Changing a minibinder for a putative pyridoxamine 5'-phosphate oxidase domain

The surface this binder covered was a set of strands, mixing small, hydrophobic and polar side chains, flanked by helices and loops. It belongs to a Pseudomonadota protein containing a putative pyridoxamine 5'-phosphate oxidase domain. The structures and binding outcomes here are all predictions, with no measurements behind them.

Target sequence: MTSPLNPALAAFLTSHISIHFAATGTNGMATLVRGLGCRIAPEAPTRLRLLVSRPQAEPVLRAIEETGRIAAVFNEPESHRTVQLKGIDARLESVDQCDQAIHGPYVDEMSRRLKVFDTPEPLVRTLLACAPGEFAVVSFTPQELFGQTPGPQAGARLPAGTGAP

Starting binder, 67 residues: SEKIKKLLLFDLIQMLRAQFFVNHEPTPESNKKFAKIYAAVLEKLKDLTPEELAELAINETDKFFDQ

Co-folded model of the target and the binder:
């Protein structure tokens, strides 16, 4: 079974929530970066496209080209709901207009969500800033899903098609 | 300054989670191990200025968590 993305999970992942992802290169060293948006790939409903700042992501991008392994953590700040996805087919993609179009709304929504931490909006905009020519896109097919919401269920493997609660 | 620290710590913790679990399967056992690492990282960070935390969050995160 290669497609764990049901509609509820897909909606959660693309609702402009906190994204961080890591990749391991051939030397075994984990590298990490914050993501700047997520959308479903237009060519495959089971594949995610993650937007990222290339200058911030260069070690992660190199690791992805070497191994294709990725772990991505999606966290809704106001609820602490957290889902982790793993894949083995990660690759760099050309950035298209639809990828770039998600950055503005992503930053706006993250600014709103992070008010739960009493966070100044300008700080959020600085943390998530990216110049228009500096985007990169990583795509992958989630193969494993884990619930990582804090509590007794943290670390539980989610069956394919379970969706977000 | 407290608001700045809260944001930066939130961001760094999510990055640490992704870094740790790329090479570990999330389980109750591995989450206990992560919590110890998280506590040690917070102790290391508690005395940093907001400017130092911002530098880590924006520019140095891969080096900071390379342990």
């Amino acid at each position: 079974m290669t497609s764990p993305l049901n509609p509820a999970l897909a909606a959660f992942l693309t609702s402009h929530i906190s994204i961080h992802f890591a990749a391991t290169g051939t030397n075994g060293m984990a590298t990490l970066v914050r993501g700047l948006g997520c959308r479903i790939a237009p060519e495959a409903p089971t594949r995610l496209r993650l937007l990222v700042s290339r200058p911030q992501a260069e070690p992660v991008l190199r690791a992805i080209e070497e191994t294709g392994r990725i772990a991505a953590v999606f966290n809704e700040p106001e609820s602490h709901r957290t889902v982790q996805l793993k894949g083995i087919d990660a690759r760099l993609e050309s950035v298209d207009q639809c990828d770039q179009a998600i950055h503005g709304p992503y930053v706006d929504e993250m600014s709103r969500r992070l008010k739960v931490f009493d966070t100044p909006e300008p700080l959020v905009r600085t943390l998530l800033a990216c110049a228009p020519g500096e985007f990169a896109v990583v795509s992958f097919t989630p193969q494993e899903l884990f619930g990582q919401t804090p509590g007794p269920q943290a670390g539980a493997r989610l069956p394919a098609g379970t969706g977000a609660p | 300054s407290e608001k700045i620290k809260k944001l930066l710590l939130f961001d760094l913790i999510q990055m640490l989670r992704a870094q740790f679990f790329v090479n570990h399967e999330p389980t109750p056992e591995s989450n206990k191990k992560f919590a110890k690492i998280y506590a040690a990282v917070l102790e290391k960070l508690k005395d940093l200025t907001p400017e130092e935390l911002a530098e880590l969050a924006i520019n140095e995160t891969d080096k900071f968590f390379d342990q």

The binder's first helix made most of the contacts, running from target L114 and F117 across H20 and on toward Q84 and K86. Each design was made from the best one so far, called the parent sequence, and compared with it. Changes always refer to binder residues.

Design 1. L7I+A57V changed the first and third helices. L7 had rested against target L114, T119, L123 and L127, and A57 had made a backbone hydrogen bond to target R34. Against the parent sequence, predicted binding was a tie, and neither change was kept. I7 touched target L114, F117 and T119, while V57 reached L127, so the pair seemed to trade one set of hydrophobic contacts for another.

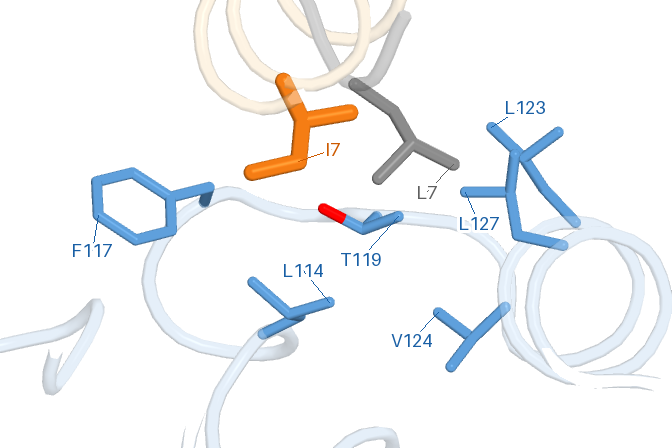
L7I near target L114, F117, T119, L123 and L127, with the old side chain gray, the new one orange and target residues blue. Here and below, any dashes link polar atoms that lie close in one sampled model; only those that persist from model to model count as bonds in the text.

Design 2. E25P replaced a loop glutamate that had lain against target F146 and formed a salt bridge with R157. With proline, predicted binding came out about equal to the parent sequence, which stayed. P25 only grazed target K86, and binder N23 gained a hydrogen bond to target R69. The salt bridge was apparently dispensable.

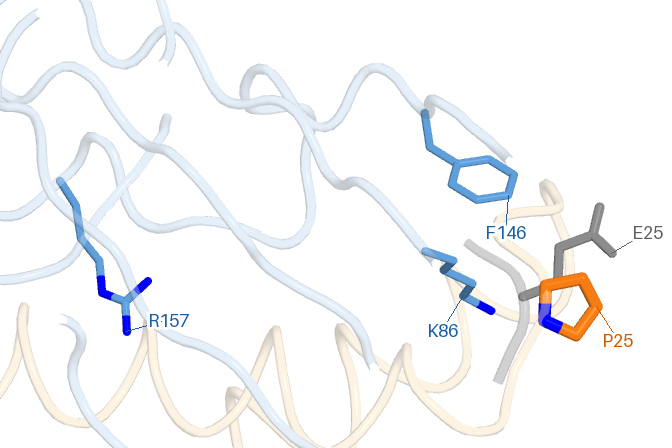
E25P with target K86, F146 and R157.

Design 3. D11E+F21I altered the first helix. D11 had hydrogen-bonded to target H20, paired with R34 and touched L127. Binder F21 had leaned on target Q84, with backbone hydrogen bonds to Q84 and K86. The changes left the predicted hold looser and were dropped. The variant could not be placed reliably on the target. A longer acid might misalign the polar contacts, or a branched isoleucine might fit poorly, but the two could not be separated.

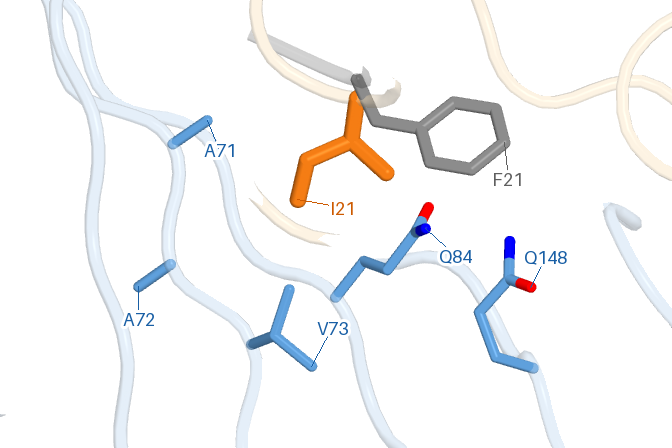
F21I with target A71, V73, Q84 and Q148.

Design 4. K3V+H24Q replaced K3, which had formed a salt bridge with target D118, and the loop residue H24, which had a backbone hydrogen bond to target K86. The pair was worth a look because it did not move predicted binding, and the parent sequence stood. V3 touched target D118 and T119. Q24 kept the bond to K86, plausibly because a backbone contact depends little on the side chain.

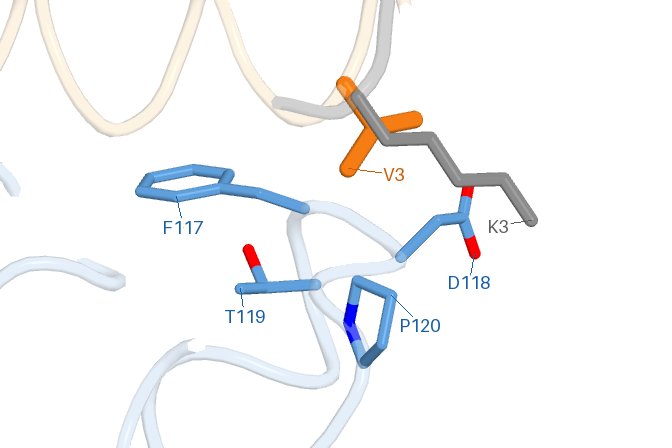
K3V with target F117, D118, T119 and P120.

Design 5. P26M+T27H changed the loop after the first helix, where P26 had sat against target F146 and Q148, and T27 had brushed A154 and G155. The predicted advantage went to the parent sequence, which was retained. With no dependable model of the variant complex, contacts could not explain the loss.

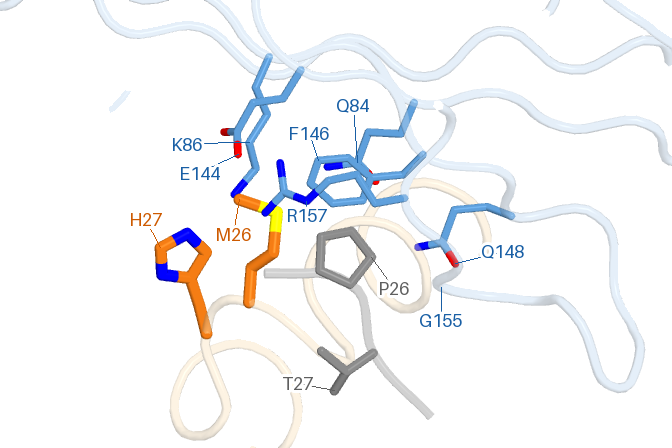
P26M+T27H laid onto the earlier design's pose, near target Q84, K86, F146, Q148 and G155.

Design 6. F21N+N23T changed the end of the first helix, where binder F21 had met target Q84 and K86, and N23 had hydrogen-bonded to target T24. With this pair, predicted binding came out weaker than for the parent sequence, and it was discarded. The variant's placement was uncertain. A polar residue at 21 or a disrupted bond at 23 could have been responsible.

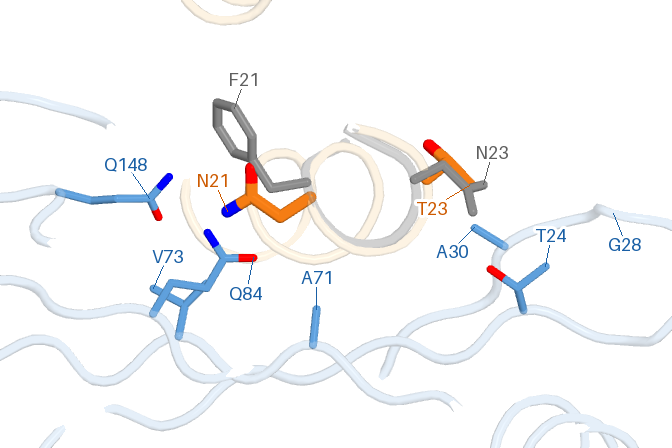
F21N+N23T with target T24, G28, A71, V73 and Q84.

Design 7. F21L+F65L replaced the phenylalanine beside target Q84 and K86, and another in the fourth helix that had touched target L32. This left the predicted hold as it was, and the parent sequence stayed. L21 fitted among target A71, Q84, K86 and F146 and kept the backbone bond to K86, while L65 hardly reached L32. Neither aromatic ring appeared essential.

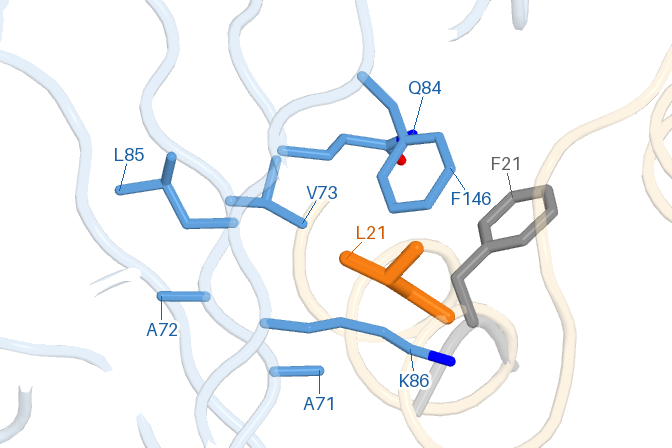
F21L with target A71, Q84, K86 and F146.

Design 8. Q14M changed a residue in the middle of the first helix that had lain against target H20 and N75. It did not shift predicted binding and was not carried forward. M14 touched the same residues, suggesting that a nonpolar chain of similar length could do the glutamine's job.

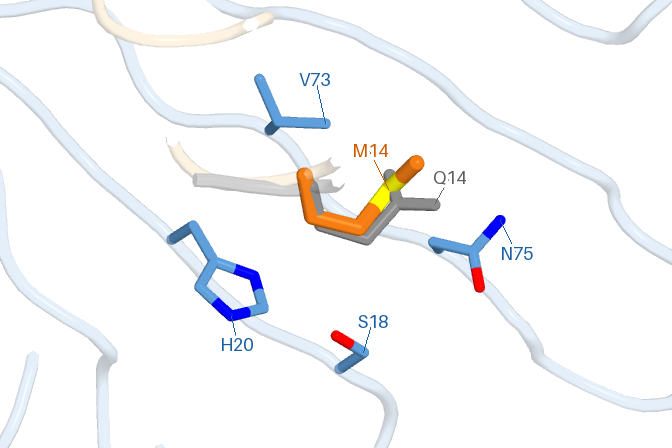
Q14M with target S18, H20, V73 and N75.

Design 9. K3Q+E25L removed the charges that had paired with target D118 and R157, with E25 also touching target F146. The prediction favored the parent sequence, so both changes were dropped. No trustworthy binding arrangement emerged. Lost charge alone was an unconvincing explanation, since designs 2 and 4 had each given up one of these salt bridges without evident cost.

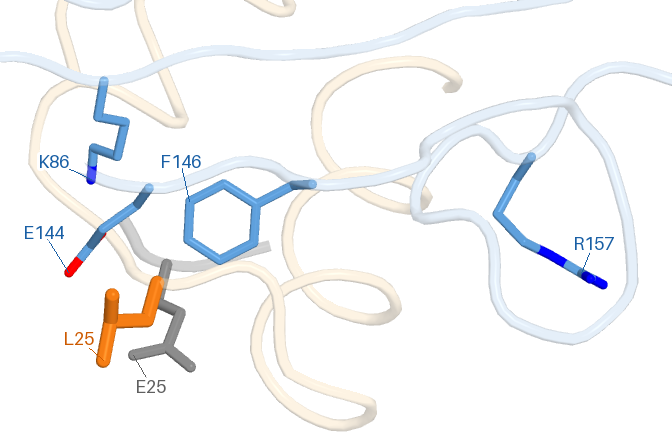
E25L with target K86, F146 and R157.

Design 10. F21A+V22A trimmed neighbors in the first helix. Binder F21 had contacted target Q84 and K86, and V22 had nestled against target A22, A23 and A71. With both shortened, predicted binding came out level with the parent sequence, which remained. The alanine at 21 still touched target Q84 and bonded to K86 through the backbone, while the one at 22 reached only target A22. Bulk seemed unnecessary here.

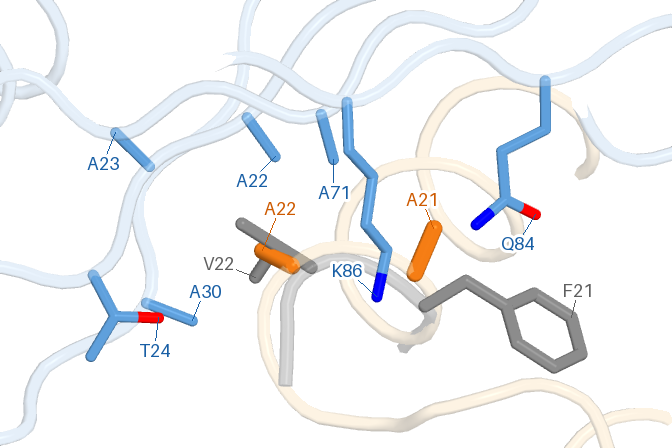
V22A+F21A with target A22, A23, A71, Q84 and K86.

Design 11. R17M+P26L replaced a first-helix arginine lying on target V73 and the loop proline against target F146 and Q148. The pair left the predicted hold tighter and became the parent sequence. M17 touched target V73 and Q148, L26 kept F146, and binder Q14 gained a hydrogen bond to target S18. Methionine may have suited the nonpolar valine better than arginine did, though neither change was tested alone.

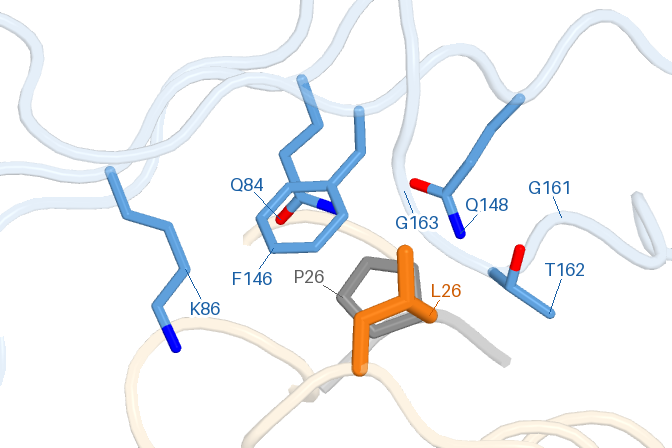
P26L with target Q84, K86, F146 and Q148.

Design 12. L7W enlarged the first-helix leucine, which by then touched target L114, F117 and T119. It was worth a look because it greatly improved predicted binding, and it was carried forward. W7 lay against target L114, F117 and L127, and binder A54 gained contact with target L123, although binder K3 lost its salt bridge. The broad indole ring probably filled this hydrophobic patch more fully than leucine or isoleucine could. As the only change, it could take the credit.

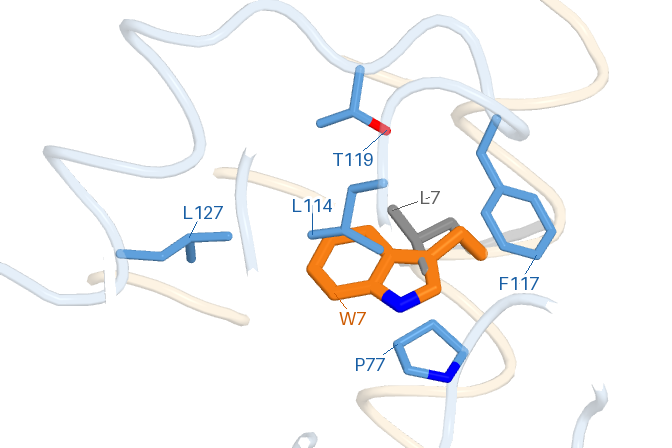
L7W with target P77, L114, F117, T119 and L127.

Design 13. Q14H+L26T replaced Q14, which had hydrogen-bonded to target S18 and N75 and touched H20 and V73, and L26, which had rested on target F146. The predicted advantage went to the variant, making it the parent sequence. H14 sat against target V73 and N75. T26 kept F146, reached G155 and hydrogen-bonded to target Q84 and K86. A small hydroxyl-bearing side chain plausibly suited those polar neighbors, but the histidine may also have contributed.

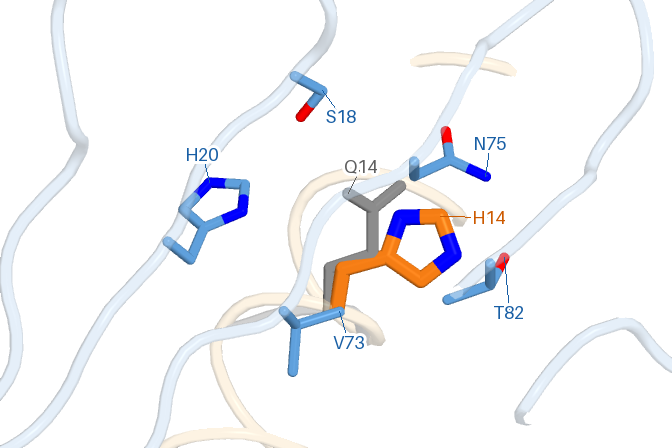
Q14H with target S18, H20, V73 and N75.

Design 14. T27Y+D62L changed a loop residue that had skimmed target G155 and a fourth-helix residue that had skimmed target L32. With these changes, predicted binding came out much weaker than for the parent sequence, and neither was kept. Neither new side chain made lasting contact with the target. Binder A57 lost its backbone bond to target R34, and binder I58 came away from target L127. The effect may have been indirect, through a shift in the third helix.

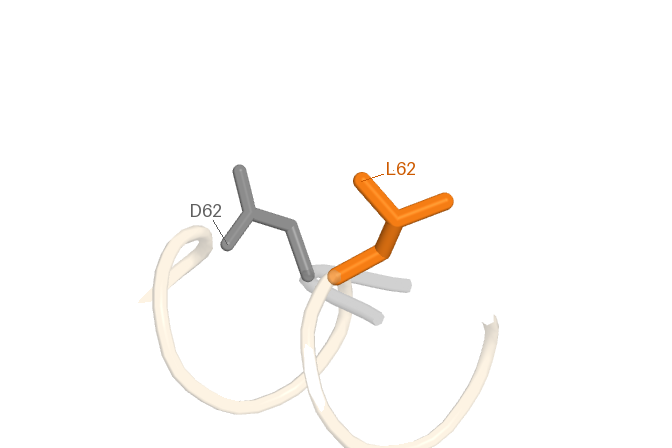
D62L with the old binder laid onto the new pose and no target residue close enough to draw.

Design 15. P28R changed the start of the second helix, where proline had only lightly touched target A154 and G155. It left the predicted hold unchanged, so the parent sequence stayed. R28 merely brushed target P152, A154 and G155, a stretch with no acidic side chain to pair with its charge.

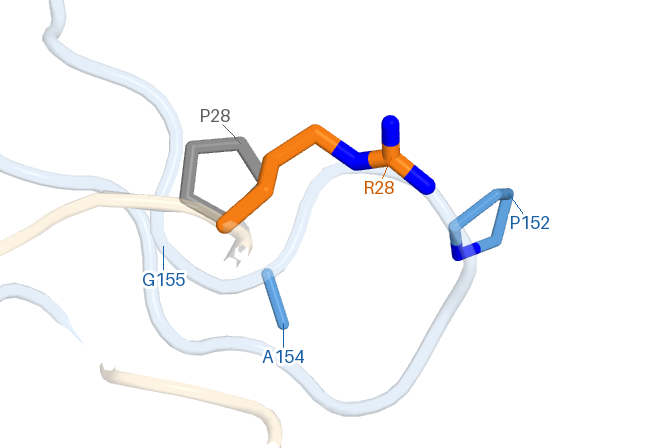
P28R with target P152, A154 and G155.

Design 16. A18E+E60D replaced a first-helix alanine against target H20 and F21, and a loop glutamate just reaching target Q56. The pair impaired predicted binding and was dropped. E18 pushed in among target F21, A71, A72 and V73, hydrogen-bonding to Q84 and the A72 backbone, while D60 had no persistent contact. Burying a charge may have cost more than the new bonds returned, though E60D could not be ruled out.

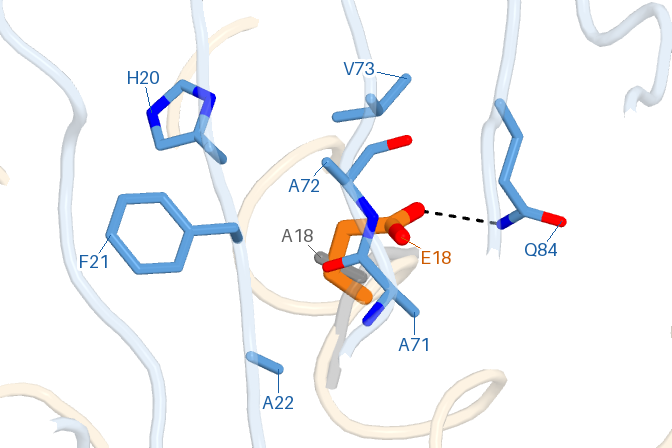
A18E with target H20, F21, A71, A72, V73 and Q84.

The best overall was design 13, which carried L7W+Q14H+R17M+P26T. It was predicted to bind far better than the start, with a confidently modelled interface.

Final binder: SEKIKKWLLFDLIHMLMAQFFVNHETTPESNKKFAKIYAAVLEKLKDLTPEELAELAINETDKFFDQ

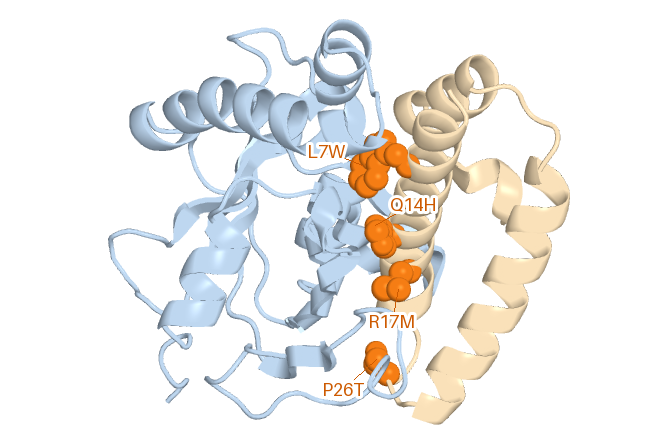
The whole final complex, with the target pale blue, the binder pale orange and side chains that differ from the start as orange spheres.

For this target, the predictions favored a long first helix with a large aromatic side chain at binder position 7, against target L114 and F117. That tryptophan was the clearest gain. They also favored methionine at 17 and histidine at 14 around target V73, and threonine at 26 bonding to target Q84 and K86, although these arrived in paired changes. The final interface retained binder D11 against target H20 and R34, M15 against target H20 and L32, and N23 against target T24, so a short acid, a nonpolar chain and an amide remained the safest choices there.

The models tolerated leucine or alanine at binder position 21, alanine at 22, and the loss of either salt bridge at 3 or 25. They argued for caution with a charge at 18, a longer acid at 11, isoleucine or asparagine at 21, and bulky rings at 27, each seen only alongside a second change.